# Substitutions in an antibody Fv modelled against LIP_1627

The target was LIP_1627, a UPF0122 protein from Bacillota, or possibly one domain of it. Its site was largely helical, with aromatic side chains beside an acidic loop.

Target sequence: MEMGLLYDSYGELLTEKQRRFFELYFLDDLSLGEIADQFAVSRQAVYDILRRSQNTLERMEAKLGLVAAERARAGRLASLMTDAERLVQALADPASGSPEARRAAEAVRRGLEGLRSLERADAGGGAAGGLRTSE

Starting Fv: VH: EVQLQQSGPELVKPGASVKMSCKASGYTFTDYNMHWVKQKPGQGLEWIGYIAPAFGLTKYNEKFKGKATLTSDKSSSTAYMELSSLTSEDSAVYYCARDRTGGYWGQGTLVTVSA VL: DIVMTQSPATLSVTPGDRVSLSCRASQSIGNNLHWYRQKSHESPRLLIKYAKKRVSGIPSRFSGSGSGSDFTLSINSVEPEDVGVYYCQNLVRSTITFGSGTKLEIK

Structure prediction before any mutation:
């Protein structure tokens, strides 16, 4: 599981110090020594804080599965888009289907594109798993 | 002095795999991430991914997922990259590089994929 | 996904010329922009980090400017040893992106 994705979903559950060290090391590519110098702590202390942060994020994902659920949903959406595009292409030949079938296939494709666009907007809004309408 | 010594050139056939090395010296290997970069002849630089030796964690450019595998051996201070299912598009020089702004690069490993 | 666009693709100059190389990011990257020079058959060499900070050992004729999405590498008086390809590079959330490069040649 990629640390950046875990951080996007669960980073607010970390302490401020854990978040700062995580960002410096995993996102900004600072060394353990550079972080240790910046905060006047030992290299081992930086490592320990990062290991605890990693463990916290992984435990939350084990309990809540938000990142896995988003990936599964994104994967299903991508498969449906592929199938919808195949269906639209297959129905492009007038001999292959009715006007009603072609219109229904296009409506499905547009609906899936709309869902994909909504998923991207929610991801851009901060929290992974986004603001979905209540099911 | 920080040094990254990469393994020698490879001539390989399509469909094969190749594993190259990047041996680090002059610093604490587990303190820094190791990045890998591809450069096809006459072309620009393309980031492949990195490995964080302290945690055994990797991040890949999506383009290289399934193509490249990054590993490391802390006891020998060596980072490795394996390229699988080689095609002519994989013919390039491959660099290892330490840290985002330190400017420490290996000398490059030339991979030539030829039938 | 950030795209780094460099211009011009090739720049032919006479020694002593002042030159400017452009790098544009597809979205704001703050000052997370670094400049490299790669000479023929060599590894890239870092020149400028964080848009403006010259690396130790790099001649003072090199300078960087810009922030956000528009960045410039300037060479005040080009020398023959400056021949090579110049790349801009960013790192955002542990992802590295390189520009396409500007080739600097001597006429």
């Amino acid at each position: 599981m990629e640390m950046g994705l875990l951080y996007d979903s669960y980073g607010e559950l970390l302490t401020e110090k854990q978040r700062r060290f995580f960002e410096l090391y995993f996102l900004d590519d600072l060394s353990l020594g550079e972080i240790a110098d910046q905060f006047a702590v030992s290299r081992q202390a930086v490592y320990d804080i990062l290991r605890r942060s990693q463990n916290t994020l992984e435990r939350m994902e084990a309990k809540l599965g938000l990142v896995a659920a988003e990936r599964a949903r994104a994967g299903r959406l991508a498969s449906l888009m592929t199938d919808a595009e195949r269906l639209v292409q297959a129905l492009a030949d007038p001999a292959s289907g009715s006007p009603e079938a072609r219109r229904a296939a296009e409506a499905v494709r547009r609906g899936l594109e709309g869902l994909r666009s909504l998923e991207r907007a929610d991801a851009g809004g901060g929290a992974a798993g986004g603001l979905r309408t209540s099911e | 002095e920080v040094q990254l010594q990469q393994s020698g050139p490879e001539l390989v056939k399509p469909g094969a795999s190749v594993k190259m090395s990047c041996k680090a010296s002059g610093y604490t290997f587990t303190d820094y991430n190791m990045h890998w970069v591809k450069q096809k002849p006459g072309q620009g630089l393309e980031w492949i991914g990195y490995i964080a030796p302290a945690f055994g964690l990797t991040k890949y450019n999506e383009k290289f997922k399934g193509k490249a595998t990054l590993t490391s051996d802390k006891s020998s201070s060596t980072a490795y990259m394996e390229l699988s299912s080689l095609t002519s598009e994989d013919s390039a020089v491959y660099y290892c590089a330490r840290d985002r702004t330190g400017g420490y690069w290996g000398q490059g490993t030339l991979v030539t994929v030829s039938a | 996904d950030i795209v780094m666009t460099q211009s011009p693709a090739t720049l032919s100059v006479t020694p002593g010329d002042r030159v400017s190389l452009s790098c544009r990011a597809s979205q704001s990257i703050g000052n997370n922009l670094h400049w490299y020079r790669q000479k023929s058959h060599e590894s890239p060499r870092l020149l400028i980090k964080y848009a403006k900070k010259r690396v130790s050992g790099i001649p003072s004729r090199f300078s960087g400017s810009g922030s956000g999405s528009d960045f410039t590498l300037s060479i005040n008086s080009v020398e023959p040893e400056d021949v090579g390809v110049y790349y801009c590079q960013n790192l955002v959330r542990s992802t590295i992106t390189f520009g396409s490069g500007t080739k600097l040649e001597i006429k």

Antibody residues are marked HC (heavy chain) or LC (light chain), and unmarked residues belong to the target. Numbering is sequential along each chain. Each mutant was compared with the template, the best design up to that point. All structures and effects were computed, and none was confirmed by experiment.

## HC R100S + LC L91N + LC V92D

This mutant was predicted to destabilize the complex severely. HC R100, in CDR-H3, had hydrogen-bonded to D29 and formed a salt bridge with E34, while LC L91, in CDR-L3, had rested against D28 and D29. Their replacements only grazed this acidic loop, and LC D92 found no lasting partner. No single substitution could be blamed.

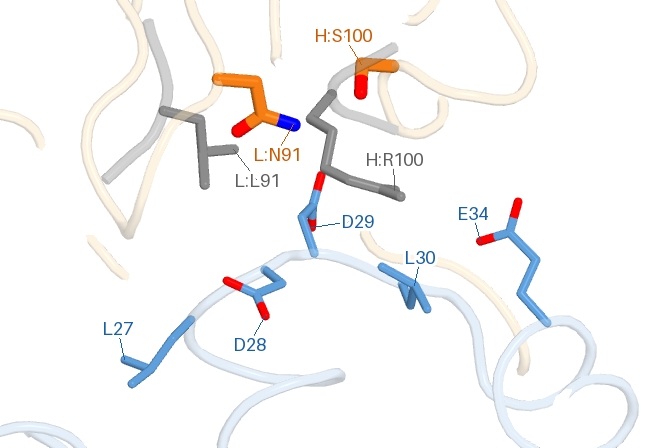
HC R100S and LC L91N near D28, D29 and E34, with old side chains gray, new ones orange and target residues blue. Each close-up shows one of several predicted models, with close polar atoms joined by dashes; the text follows the consensus of the predictions, so the two can differ.

## LC L91E

LC L91E was expected to reduce affinity. The leucine had lain against D28 and D29, whereas the glutamate placed its negative charge close to D29. Repulsion between the carboxylates was the likely cost.

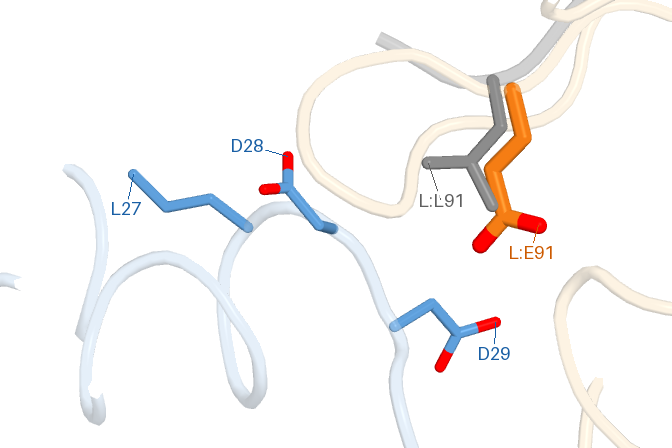
LC L91E beside target L27, D28 and D29.

## LC S94G

LC S94G was predicted to strengthen binding and was carried into the template. Glycine gave up the serine's packing on L27 and its hydrogen bond to the F26 backbone, but kept the main-chain bond with L27. HC N33 gained a bond to the Y25 backbone, so removing the side chain may have let the Fv settle more comfortably.

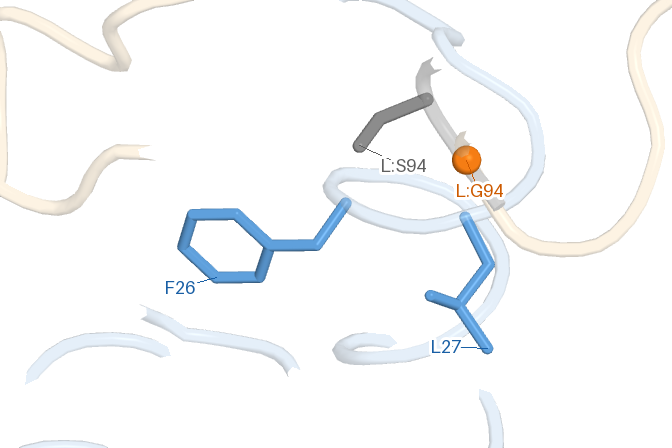
LC S94G with target F26 and L27.

## HC F55Y + HC L57P

This CDR-H2 pair was computed to be highly unfavorable. HC F55 had nestled among Y25, F26, Y47, L50 and R51, and HC L57 had covered M3, F26 and Q54. The mutant could not be placed reliably on the target. A buried hydroxyl or a loop distorted by proline might have been responsible.

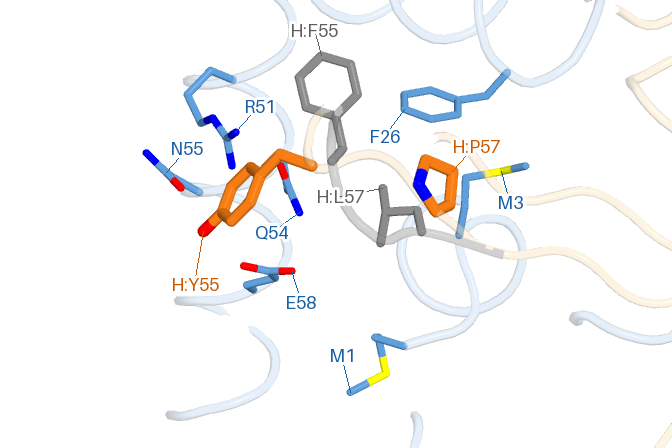
HC F55Y and HC L57P, overlaid on the template's pose, near M3, F26, R51 and Q54.

## LC R93N + LC G94K

These substitutions were predicted to weaken binding. LC R93 had formed a salt bridge with D8, which asparagine did not replace. LC K94 lay along L27 and D28, but the Fv shifted, and HC N33 and HC H35 lost hydrogen bonds to the D29 side chain. The lysine may have been too bulky, although it was not tested alone.

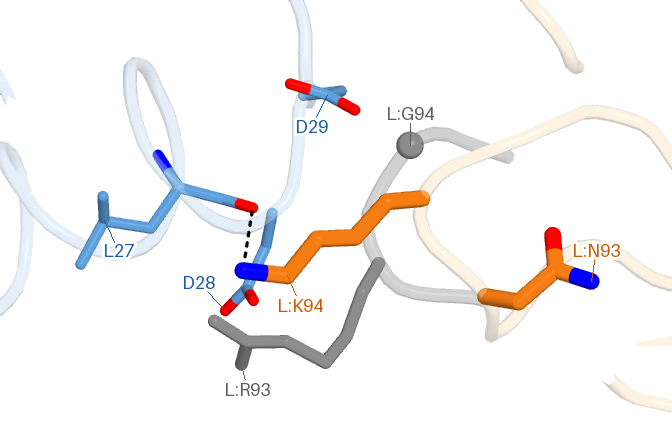
LC G94K and LC R93N near L27, D28 and D29, with the template overlaid on the new pose.

## HC A52M + HC D99H + LC Q27H

This combination was predicted to be tolerated, without gain, so the template stood. HC M52 extended the alanine's contact with Y25 to F26. HC H99 replaced an acid near D29 and hydrogen-bonded to E34 and the D29 backbone, while LC H27 made no steady contact. Losses elsewhere, including HC L57's contact with Q54, may have offset these additions.

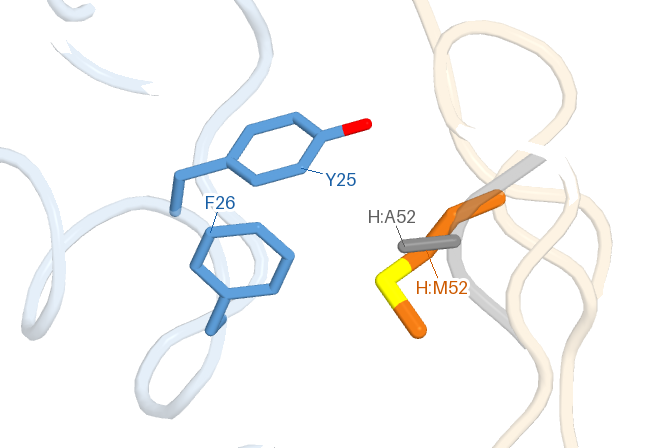
HC A52M against target Y25 and F26.

## HC D99F + HC R100S

This CDR-H3 pair was expected to enhance affinity and became the new template. Neither new side chain did more than brush the target, and the main-chain bond from HC R100 to D29 disappeared. Removing the charge of HC D99 from beside D29 plausibly helped, though the histidine mutant had also done so without net benefit. HC R100S, part of the first mutant, was evidently acceptable in this setting.

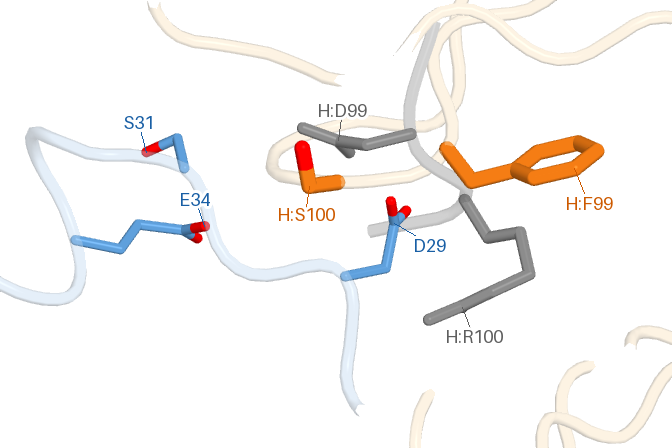
HC R100S and HC D99F near D29, S31 and E34, with the previous template overlaid on the new pose.

## HC N33I + HC Y50F + HC T101E

This mutant was predicted to stabilize the complex, and all three substitutions were retained. In CDR-H1, HC I33 traded the asparagine's hydrogen bonds to Y25 and D29 for packing against Y25 and F26. HC F50 likewise exchanged a bond to the F26 backbone for nonpolar contact with that residue.

HC E101 replaced the threonine's hydrogen bond to E34 with contact between like charges, and LC R93 lost its bridge to D8. Better burial of the target's aromatic rings probably outweighed these costs, but no substitution was isolated.

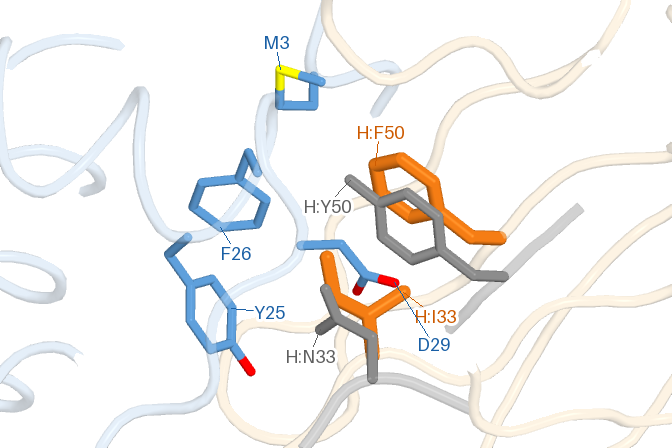
HC N33I and HC Y50F around target Y25, F26 and D29.

## HC T30N + LC L91R

This pair was computed to be unfavorable. HC position 30 stayed at the fringe, near Y25 and L32. LC R91 gained a salt bridge with D29 but lost the leucine's packing on D28 and D29. Burying a long, charged side chain may have cost more than the bridge returned.

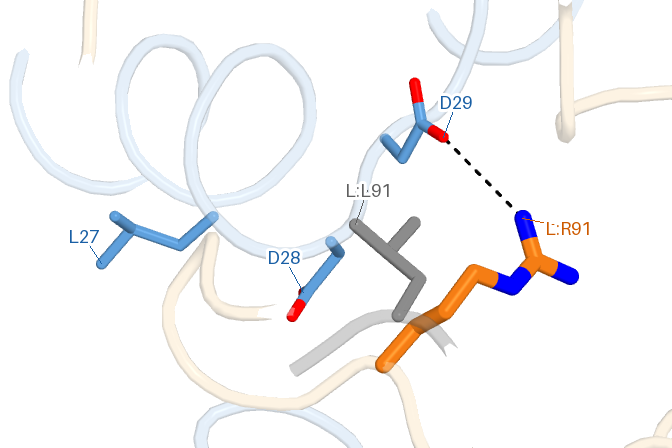
LC L91R beside target L27, D28 and D29.

## HC I33Y

HC I33Y was predicted to be very damaging. The tyrosine hydrogen-bonded to the backbone of Y25 and F26 and leaned on Y25 and D29. However, F26 lost its packing against this position, HC F50 and HC A52. The larger ring apparently disrupted that nonpolar cluster, and new polar contacts to E2 and R43 did not compensate.

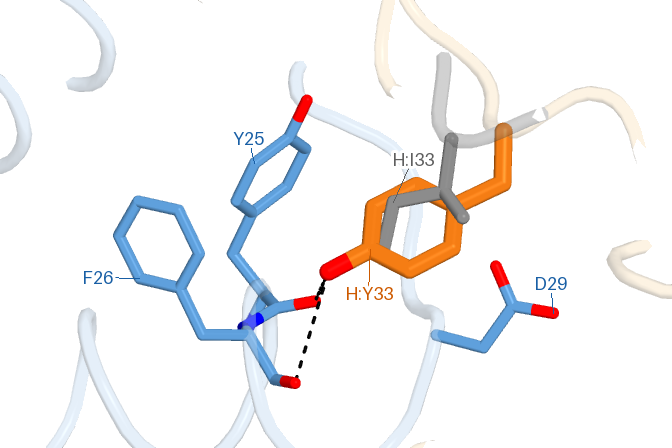
HC I33Y with target Y25, F26 and D29.

## HC T30G + HC I33L + HC T58D

These substitutions were expected to leave affinity about the same and were not kept. HC G30 gained a main-chain bond to Y25, and HC L33 still touched Y25, though with D29 in place of F26. HC D58 preserved the threonine's backbone pairing with M1 and M3, an interaction that needed no particular side-chain atoms.

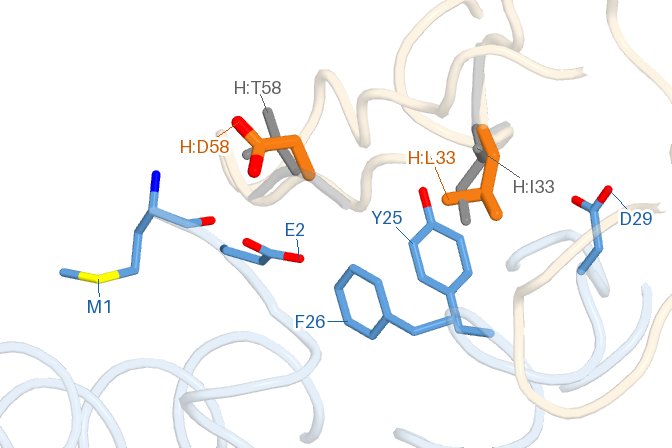
HC T58D and HC I33L near target M1, E2, Y25 and F26.

## HC Y32H + HC A52L + HC A54I

This mutant was predicted to weaken binding sharply. The original residues had touched S31, F26 and Y47, respectively, and no dependable arrangement emerged without them. Branched side chains may have crowded the spaces the alanines filled. Since methionine had been accommodated at HC position 52 in an earlier template, size alone there was an insufficient explanation.

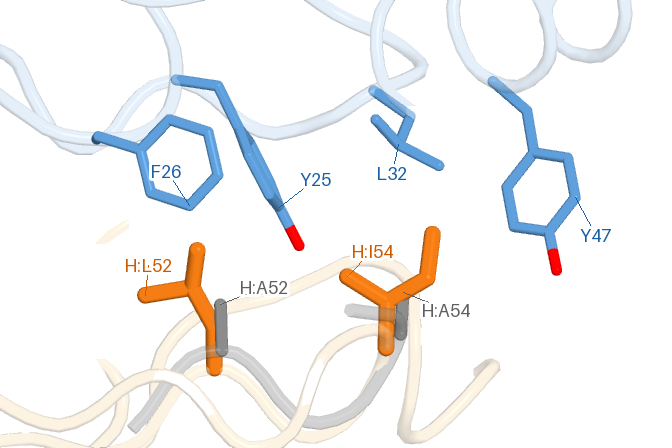
HC A52L and HC A54I near target Y25, F26, L32 and Y47.

## HC T30R + HC F55W + LC R93N

This combination was expected to reduce affinity. HC W55 stayed in the aromatic pocket and reached L32, but lost the phenylalanine's contacts with R51 and Q54. HC R30 remained peripheral, and LC N93 left L27 for A127. The Fv shifted and engaged the target's C-terminal tail, while HC F50 came off F26, perhaps because the indole fitted poorly.

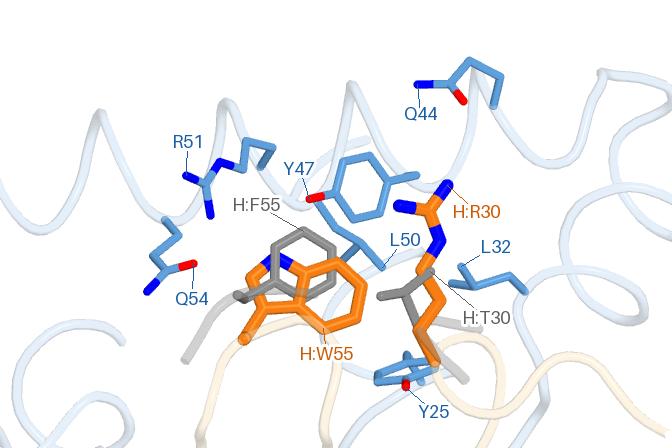
HC F55W and HC T30R near target Y25, L32, Y47 and R51.

## LC L91N

On its own, LC L91N was predicted to be tolerated, and the template was unchanged. Asparagine exchanged the leucine's packing on D28 and D29 for a hydrogen bond to the L27 backbone. This suggested that the position could accept a neutral residue of similar size, whether polar or not.

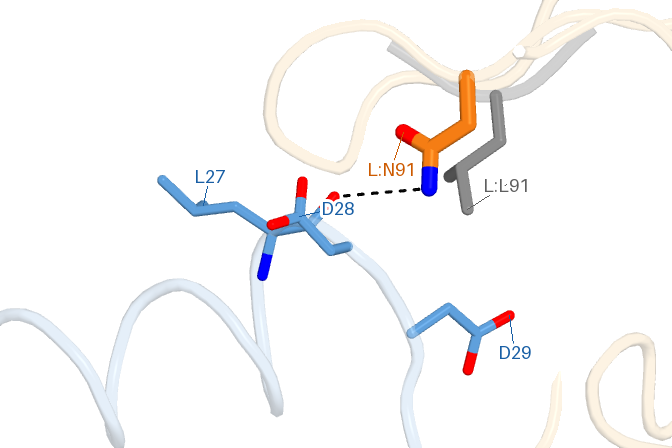
LC L91N beside target L27, D28 and D29.

## HC F55R

HC F55R was predicted to destabilize the complex greatly, and the mutant had no reliable placement on the target. Phenylalanine had filled the largely hydrophobic pocket lined by Y25, F26, Y47 and L50. Arginine would presumably have buried a positive charge there, close to R51.

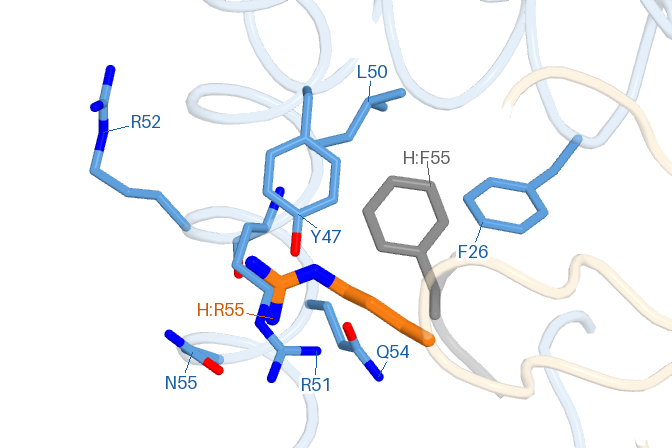
HC F55R, overlaid on the template's pose, near F26, Y47, L50 and R51.

## HC F99R + HC S100K + LC R93M

This mutant was computed to be unfavorable. Where HC F99 and HC S100 had touched D29, HC R99 formed a salt bridge with it and HC K100 formed one with E34. LC M93 kept the arginine's contact with L27, while HC E101 came away from E34. The contacts did not readily explain the decline.

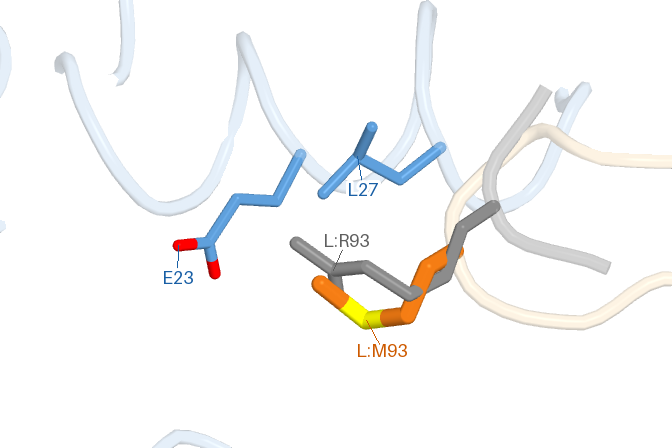
LC R93M with target E23 and L27.

## HC S100A

HC S100A was expected to have essentially no effect on affinity and was not adopted. Serine had rested on D29, whereas alanine merely skimmed D29, S31 and E34. The hydroxyl therefore seemed dispensable.

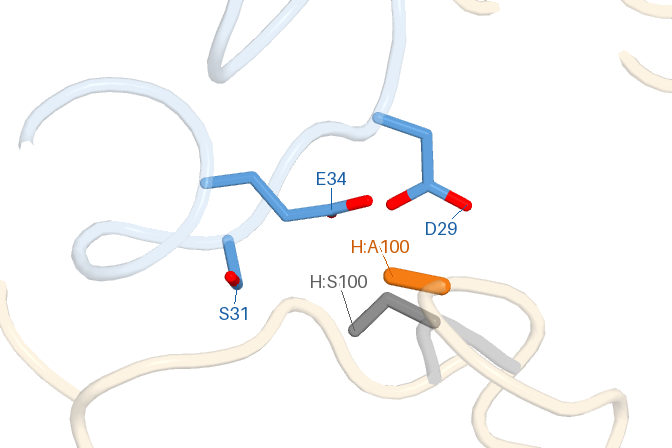
HC S100A near target D29, S31 and E34.

## The final design

The best design carried HC N33I + HC Y50F + HC D99F + HC R100S + HC T101E + LC S94G. It was predicted to bind far more strongly than the starting Fv, with a confidently modelled interface.

Final Fv: VH: EVQLQQSGPELVKPGASVKMSCKASGYTFTDYIMHWVKQKPGQGLEWIGFIAPAFGLTKYNEKFKGKATLTSDKSSSTAYMELSSLTSEDSAVYYCARFSEGGYWGQGTLVTVSA VL: DIVMTQSPATLSVTPGDRVSLSCRASQSIGNNLHWYRQKSHESPRLLIKYAKKRVSGIPSRFSGSGSGSDFTLSINSVEPEDVGVYYCQNLVRGTITFGSGTKLEIK

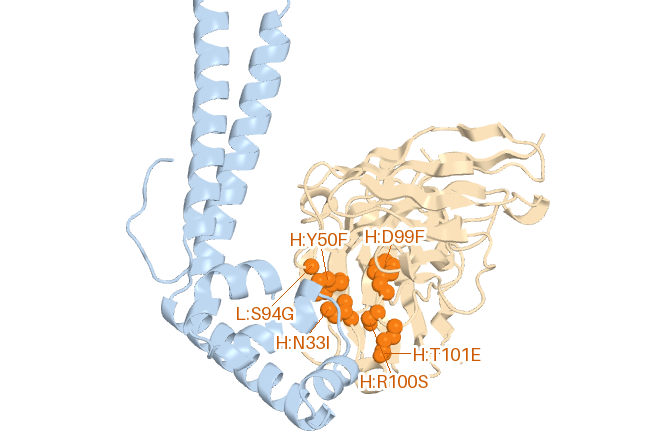
The whole final complex, with the target pale blue, the Fv pale orange and substituted side chains as orange spheres.

## What the target wanted from a binder

The predictions favored nonpolar coverage of the target's aromatic patch. HC F55 filled the pocket between Y25, F26, Y47, L50 and R51, while HC I33, F50, A52 and L57 surrounded F26, and HC A54 met Y47. HC position 33 suited a medium aliphatic side chain. Tyrosine there and arginine at HC position 55 were the clearest things to avoid, and mutants with tyrosine or tryptophan at HC position 55 also fared badly, though alongside other substitutions.

Main-chain hydrogen bonds held the edges, joining HC D31 to L32, HC T58 to M1 and M3, and LC G94 to L27, where glycine was preferred to serine. HC D31 also paired with R43, and HC H35 bonded to D29.

Beside D28 and D29, the predictions favored neutral residues: leucine or asparagine at LC position 91, and phenylalanine at HC position 99 with serine or alanine next to it. Acids close to D29 were best avoided, yet mutants that added salt bridges to it also lost ground. A close, uncharged fit appeared to serve this acidic loop better than opposing charges did.